Engineer: The target is a truncated MobA family endonuclease relaxase from Streptococcus: MIELSNTNKQYQEIKDELVLEIAEIDMKLEETQEKIATLNKMVEVLINLKSEDHETRKLAKYDFAQMNMTESITLDRLNTDILKLQQELGNEINEYEEIARRQDSFVKIINTNKFTVLKFHENALLE

The starting minibinder is: DIRSILRDVLDALEKAFKGFRKAVRRRRDSDDDDDDDAKDKVKYYGKLLKVALELFIDLVKFFLS

A model of the two together, with the target as the first chain:
């Protein structure tokens, strides 16, 4: 019973740590989502600068002027940010998958140990 | 039409983010280590995120080329 209690305590401590790691990845995903929203606003302004509608182009020119950047610098930044976002998102997904694999492996070990300990106690009671 | 397609891909990307984050949070909050539905949804939305981002990047490059 004491070893079962210690095993359950170790299991809970590891699950609590995994919960915190997953929460950190969720925060990173939220930050990546915000970066994509910001990039999308830039893309929309650049698209609207080329619009067939005069009023749309006029508003886009105003919005673009507020960015304090040339079109050439904006395009270079978009290319850089796209590459960073692609790598960041891939890393975040891979980090979750690694945490999930570790959790699955540990749960299997713990369940095997619980079964072994319970079977040992069952046999002791029968003797 | 390209603008319309780009908006549709951005919408899909946003939905993929929401789906992935929801699946990750469900996996985080589950007391049951055999919640195969949450595991499957994480894998599904993770793949969807990667594909949607690749499509977004390709369309932005094409439109701005």
């Amino acid at each position: 019973m004491i070893e079962l209690s210690n095993t359950n305590k170790q299991y809970q401590e590891i699950k609590d740590e995994l919960v915190l790691e997953i929460a950190e990845i969720d925060m990173k995903l939220e930050e990546t989502q915000e970066k994509i929203a910001t990039l999308n606003k830039m893309v929309e302004v650049l698209i609207n600068l080329k619009s067939e509608d005069h009023e749309t182009r006029k508003l886009a020119k105003y919005d673009f002027a507020q960015m304090n950047m040339t079109e050439s610098i904006t395009l270079d930044r978009l290319n850089t940010d796209i590459l960073k976002l692609q790598q960041e998102l891939g890393n975040e997904i891979n980090e979750y998958e690694e945490i999930a694999r570790r959790q699955d492996s540990f749960v299997k070990i713990i369940n095997t140990n619980k079964f072994t300990v319970l079977k040992f106690h069952e046999n002791a009671l029968l003797e | 039409d390209i603008r319309s397609i780009l908006r549709d891909v951005l919408d899909a990307l946003e939905k993929a983010f929401k789906g992935f984050r929801k699946a990750v949070r469900r996996r985080r909050d589950s007391d049951d280590d055999d919640d195969d539905d949450a595991k499957d949804k994480v894998k599904y939305y993770g793949k969807l995120l990667k594909v949607a981002l690749e499509l977004f990047i390709d369309l932005v490059k094409f439109f701005l080329s």

How does it sit?

Analyst: Its two helices, joined by an acidic loop, lie along the target's helices. Binder F17, F20, L49, L53 and F56 cover a largely hydrophobic strip including target L29, I36, L39, L89 and I93, while binder R21 and R25 pair with acidic residues beside it. All structures and effects on binding here are a model's predictions, not measurements.

Engineer: Would E14→K + R28→S, in the binder's first helix, help or hurt the interaction?

Analyst: The prediction is that it hurts badly. E14 only grazes target Q33, while R28 lies against target V19 and I22. The variant cannot be placed reliably, so neither mutation can be singled out.

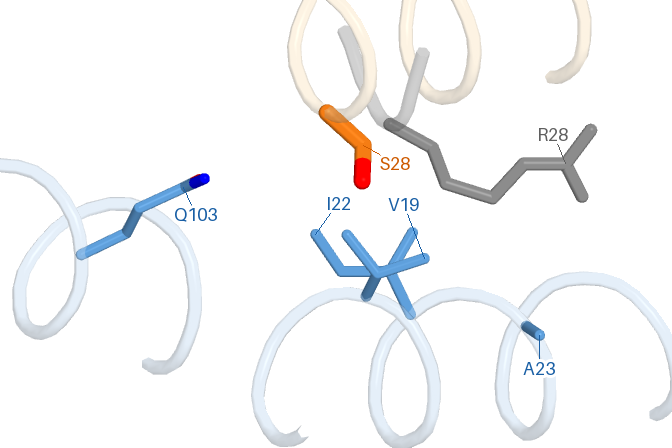
R28→S near target V19, I22, A23 and Q103, with the old side chain gray, the new one orange and target residues blue. The close-ups each come from a single predicted structure, whose polar contacts are dashed; some don't hold up in repeat predictions, and the text doesn't count them.

Engineer: Does E54→M, in the second helix, bind more tightly than the starting design?

Analyst: No, less tightly, by prediction. Glutamate just reaches target Q86, and methionine finds no lasting partner. A polar group may suit this edge better.

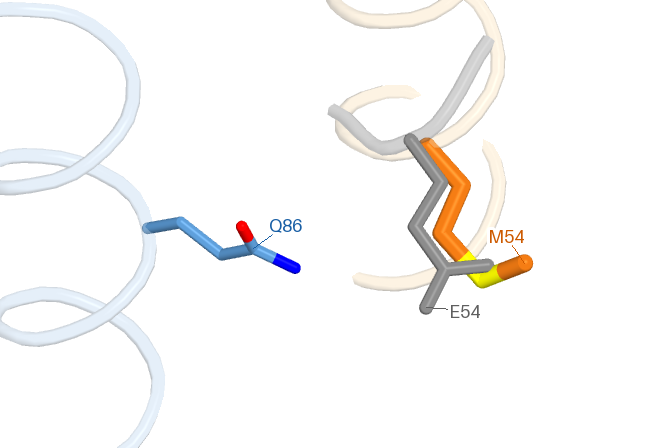
E54→M beside target Q86.

Engineer: Does R3→N, near the binder's N-terminus, compromise recognition?

Analyst: No, predicted recognition is essentially unaffected. Arginine's contact with target I47 gives way to a hydrogen bond with target N48, and binder I2 takes over against I47, perhaps compensating. The starting design stays.

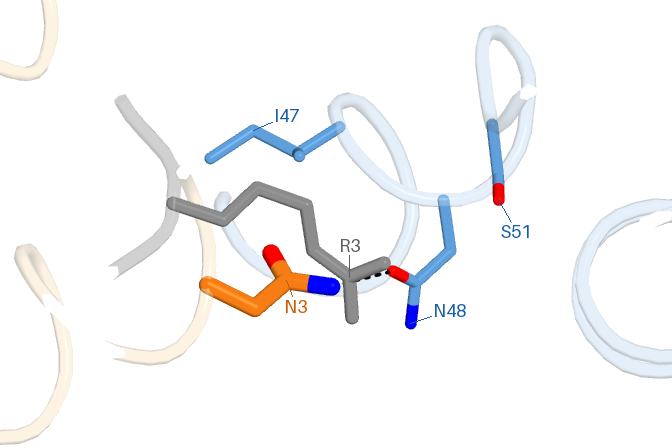
R3→N with target I47, N48 and S51.

Engineer: Would L13→W + R28→V bind better or worse?

Analyst: Far worse, the model says. L13 rests on target I36 and R28 on V19 and I22, but the variant has no dependable placement. Tryptophan may crowd the interface, or valine may be too short; the pair leaves that open.

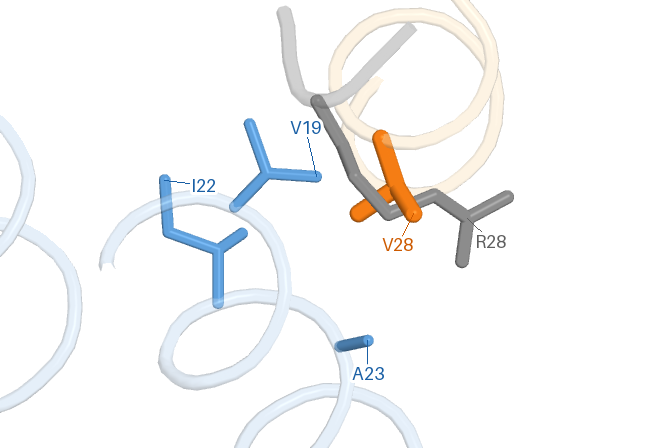
R28→V near target V19, I22 and A23.

Engineer: In the model, does R3→D tighten or loosen the complex?

Analyst: It loosens it. Aspartate still touches target I47, so the contacts offer little explanation. Since neutral asparagine is tolerated, the negative charge may be responsible.

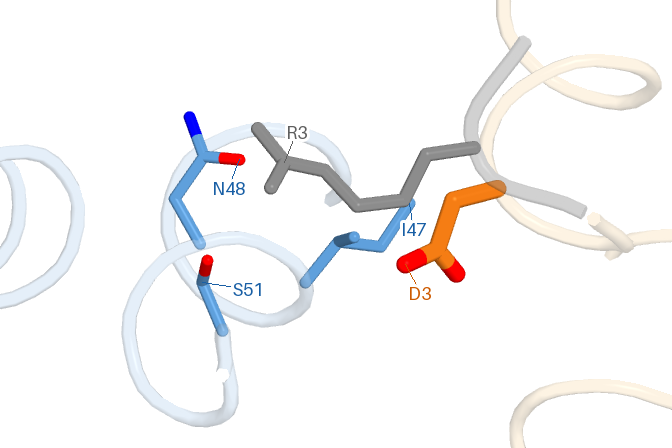
R3→D with target I47, N48 and S51.

Engineer: Would D33→L + F62→E, in the loop and second helix, help or hurt?

Analyst: It is predicted to help. Neither original residue has a stable target contact, and E62 has none either. L33, however, nestles among target Y11, I14, K15 and V107, with a backbone hydrogen bond to Y11, while binder D31 gains a salt bridge to K15. Anchoring the loop in a hydrophobic patch is a plausible cause, though neither mutation is tested alone. Both carry forward.

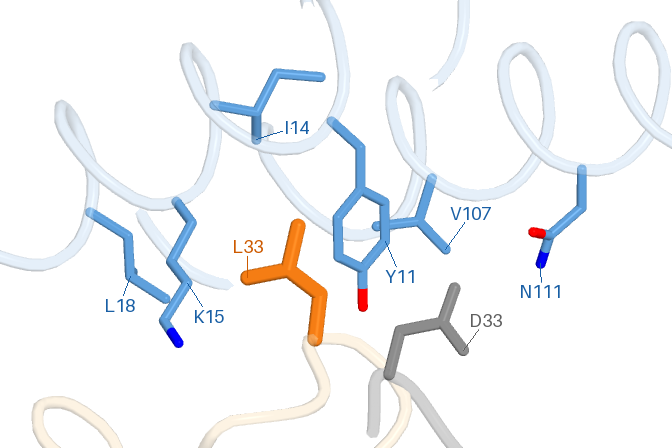
D33→L among target Y11, I14, K15, L18, V107 and N111.

Engineer: Does D32→L + G46→R bind more tightly than the best design so far?

Analyst: No, it is expected to bind less tightly. In the second helix, glycine's faint contact with target I93 becomes a fuller arginine contact, with a salt bridge to target E97. But loop position 32 loses its hydrogen bond to target Y11, binder L33 leaves Y11 and V107, and binder K50 leaves I93. Those losses may outweigh the new bridge.

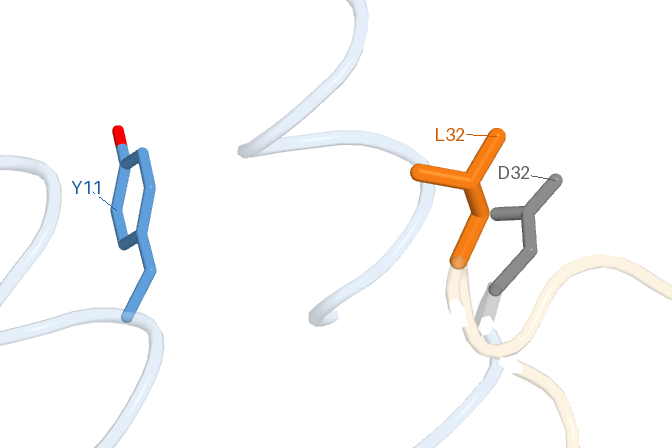
D32→L beside target Y11.

Engineer: Does R21→T, in the first helix, compromise recognition?

Analyst: Yes, severely, in the prediction. Arginine forms salt bridges with target D26 and E30, hydrogen-bonds to Q33 and lies along L29. Short, uncharged threonine merely brushes D26 and L29. Binder R25 picks up E30, apparently without making up the loss.

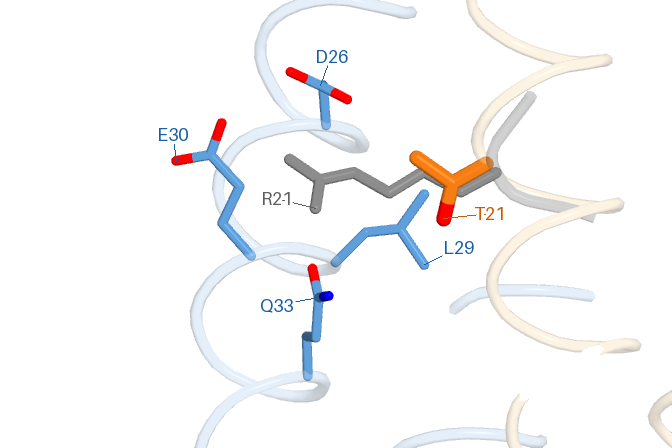
R21→T facing target D26, L29, E30 and Q33.

Engineer: Would R21→K + R27→Y bind better or worse than the best design so far?

Analyst: Much worse, as modelled. Lysine keeps target L29, E30 and Q33 but loses D26. Tyrosine stays against target I22 and Y96, trading arginine's hydrogen bond to Y96 for one to Q103, and binder R28 leaves target V19. These modest shifts don't fully explain so large a drop.

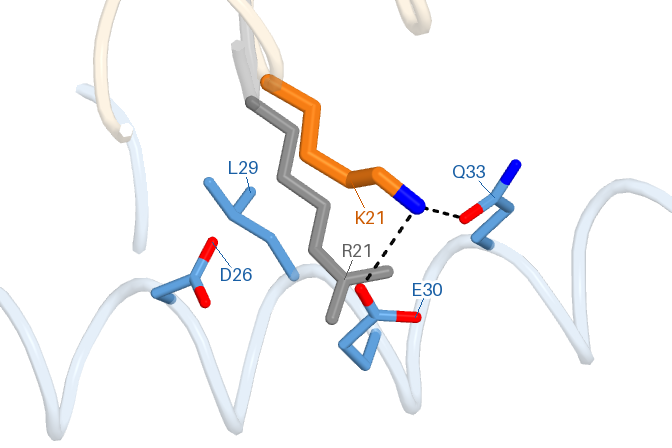
R21→K facing target D26, L29, E30 and Q33.

Engineer: With the loop leucine now in place, does R3→D tighten or loosen the modelled complex?

Analyst: It loosens it again. Contact with target I47 persists, and binder K50 even gains a hydrogen bond to target N94. The repeat supports keeping aspartate away from this position.

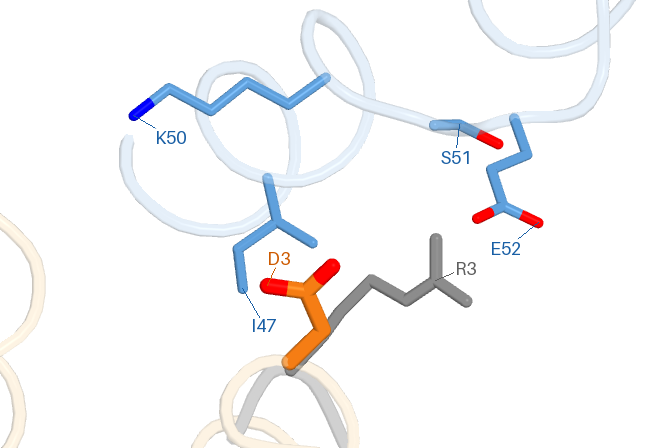
R3→D near target I47, K50, S51 and E52.

Engineer: Would R21→K alone help or hurt?

Analyst: It is expected to hurt. Lysine retains target L29 and the E30 salt bridge but loses D26 and Q33. Arginine's broad guanidinium group probably serves several partners in a way lysine cannot. The drop is smaller than with R27→Y included, suggesting that the tyrosine adds its own cost.

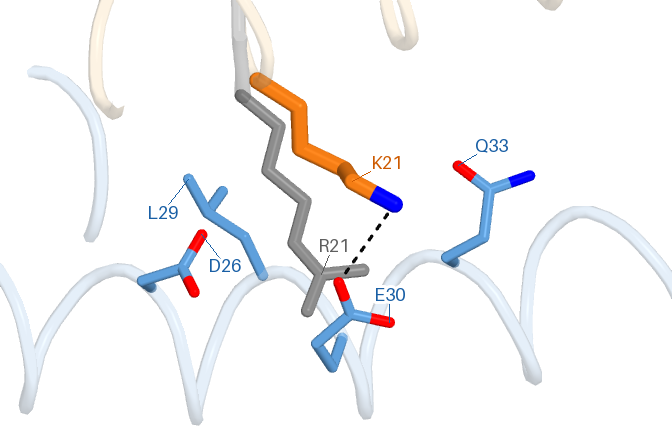
R21→K with target D26, L29, E30 and Q33.

Engineer: Does I57→K, in the second helix, bind more tightly?

Analyst: Yes, the model has it binding more tightly. Lysine touches target I82 and Q86 just as isoleucine does, while binder E54 gains a hydrogen bond to Q86. Lysine's hydrocarbon stem may preserve the packing while its charged tip suits a polar edge. Although binder D34 comes close to the like-charged target D104, this becomes the best design so far.

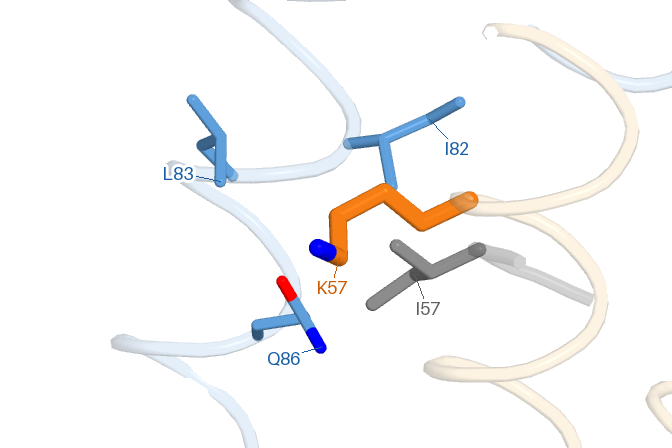
I57→K against target I82, L83 and Q86.

Engineer: Does L64→M, near the C-terminus, compromise recognition?

Analyst: Yes, predicted recognition suffers. Methionine keeps leucine's contact with target L75 and adds L78, and binder D34 no longer crowds target D104. The contacts don't account for the outcome.

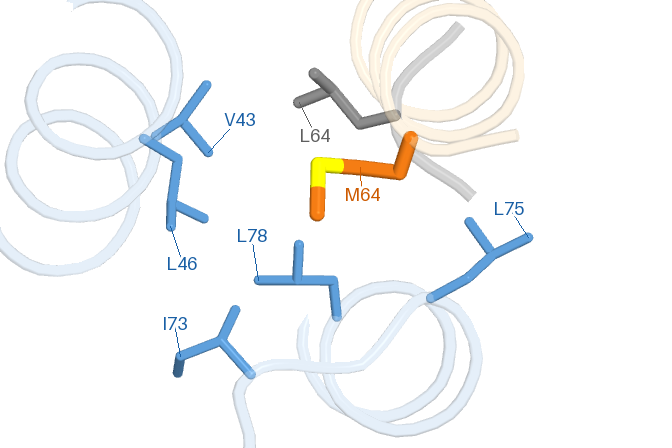
L64→M among target V43, L46, I73, L75 and L78.

Engineer: Would F17→L, in the middle of the first helix, bind better or worse?

Analyst: Neither; the prediction is about the same. The ring spans target L29, T32, Q33 and I36, whereas leucine reaches only Q33. Binder L49 and L53 gain contacts with target I93 and L89, and binder E14 hydrogen-bonds to N40, so the interface may resettle around the smaller residue. F17 stays.

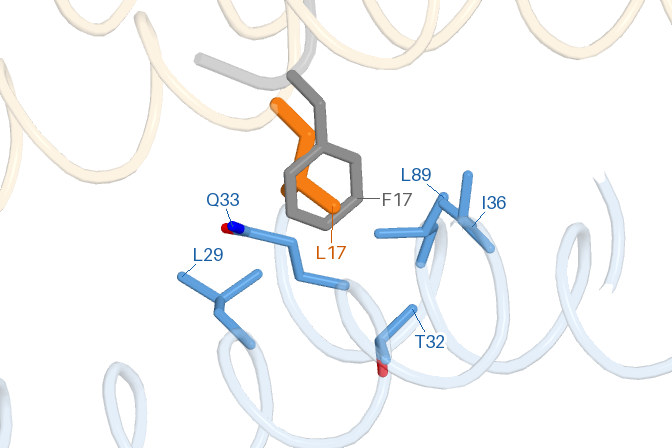
F17→L with target L29, T32, Q33, I36 and L89.

Engineer: In the model, does R3→P tighten or loosen the complex?

Analyst: It loosens it. Proline scarcely reaches target I47. Asparagine also gives up that contact but gains a hydrogen bond, whereas proline gains nothing and may disturb the start of the helix.

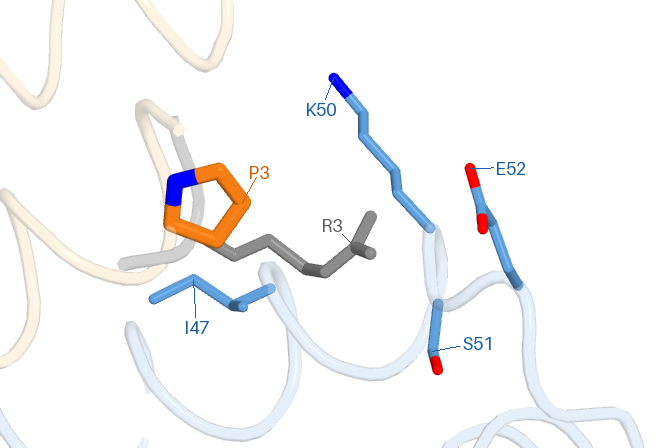
R3→P near target I47, K50, S51 and E52.

Engineer: Would L49→W + L53→K, both in the second helix, help or hurt?

Analyst: It hurts greatly, by prediction. L49 lies against target L89, and L53 against L85 and Q86; the variant yields no trustworthy arrangement. Extra bulk or a buried charge could each disrupt this hydrophobic strip.

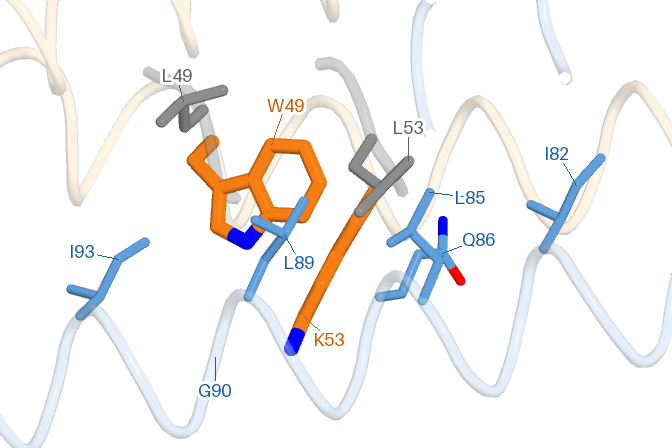
L49→W + L53→K facing target I82, L85, Q86, L89, G90 and I93.

Engineer: Does L10→Y, in the first helix, bind more tightly than the best design so far?

Analyst: Yes, it is computed to bind more tightly. Leucine touches target N40, and tyrosine extends that to A37. Binder L53 also gains target I36 and L89, and binder F56 gains N40, suggesting that the ring helps seat both helices. Y10 is kept.

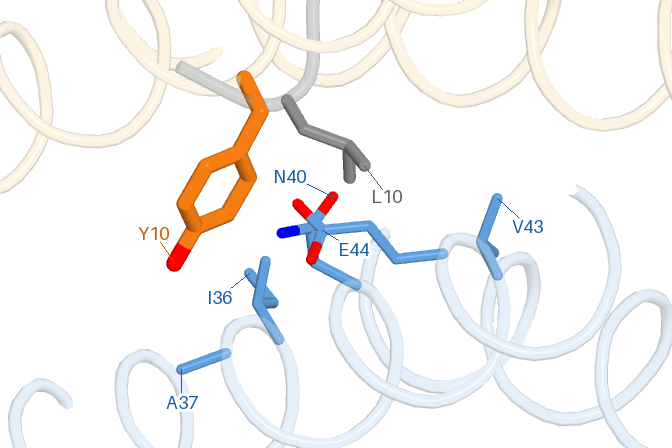
L10→Y near target I36, A37, N40, V43 and E44.

Engineer: Does K50→R + F56→Y, in the second helix, compromise recognition?

Analyst: No, predicted recognition improves. Arginine keeps lysine's contact with target I93 and adds a hydrogen bond to N94. Tyrosine keeps phenylalanine's contacts with target L39, N40 and I82 and adds a hydrogen bond to N40. Each gains a polar partner without giving up packing, though their shares can't be separated. Both carry forward.

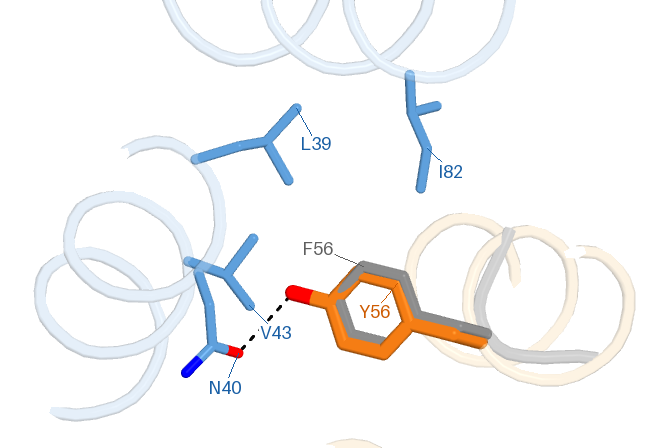
F56→Y among target L39, N40, V43 and I82.

Engineer: Would F17→Q + R25→D, in the first helix, bind better or worse?

Analyst: Worse, according to the model. Glutamine keeps only target Q33, losing L29, T32, I36 and L89. Aspartate turns a salt bridge with target D26 into a meeting of like charges. Since leucine at 17 sheds similar contacts without penalty, repulsion or glutamine's polarity seems likelier than lost size, but neither is isolated.

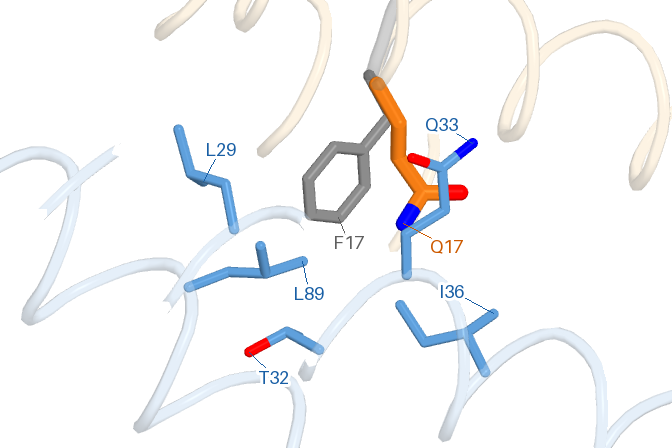
F17→Q with target L29, T32, Q33, I36 and L89.

Engineer: Which design comes out best overall?

Analyst: The one with L10→Y + D33→L + K50→R + F56→Y + I57→K + F62→E. It is predicted to bind far better than the start, with a confidently modelled interface.

Its sequence is: DIRSILRDVYDALEKAFKGFRKAVRRRRDSDDLDDDDAKDKVKYYGKLLRVALELYKDLVKEFLS

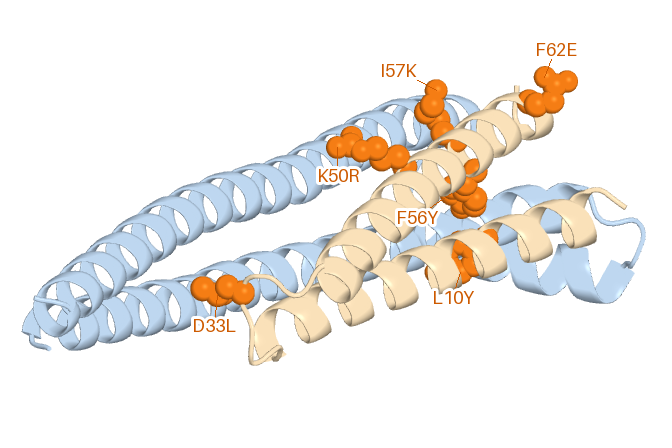
The final complex, with the target pale blue, the binder pale orange and side chains that differ from the start as orange spheres.

Engineer: What does this target want from a binder?

Analyst: The predictions favor a hydrophobic core with polar partners along its edges. Binder F17, F20, L49 and L53 cover the strip around target L29, I36, L89 and I93, with leucine tolerated at 17. Arginine at 21 matters especially, facing target D26 and E30 with R25 alongside, while R27 and R28 cover the area near target I22.

They also favor tyrosine at binder 10 and lysine at 57, with a polar residue at 54 and leucine at 64. From paired mutations comes support for a loop leucine at 33 beside D32, anchored near target Y11, and for R50 and Y56, which hydrogen-bond to target N94 and N40.

They disfavor lysine or threonine at binder 21, aspartate or proline at 3, methionine at 54 or 64, and probably tyrosine at 27. With less certainty, since these come in pairs, avoid shortening R28, placing an acid opposite target D26, or forcing tryptophan or charge into the core.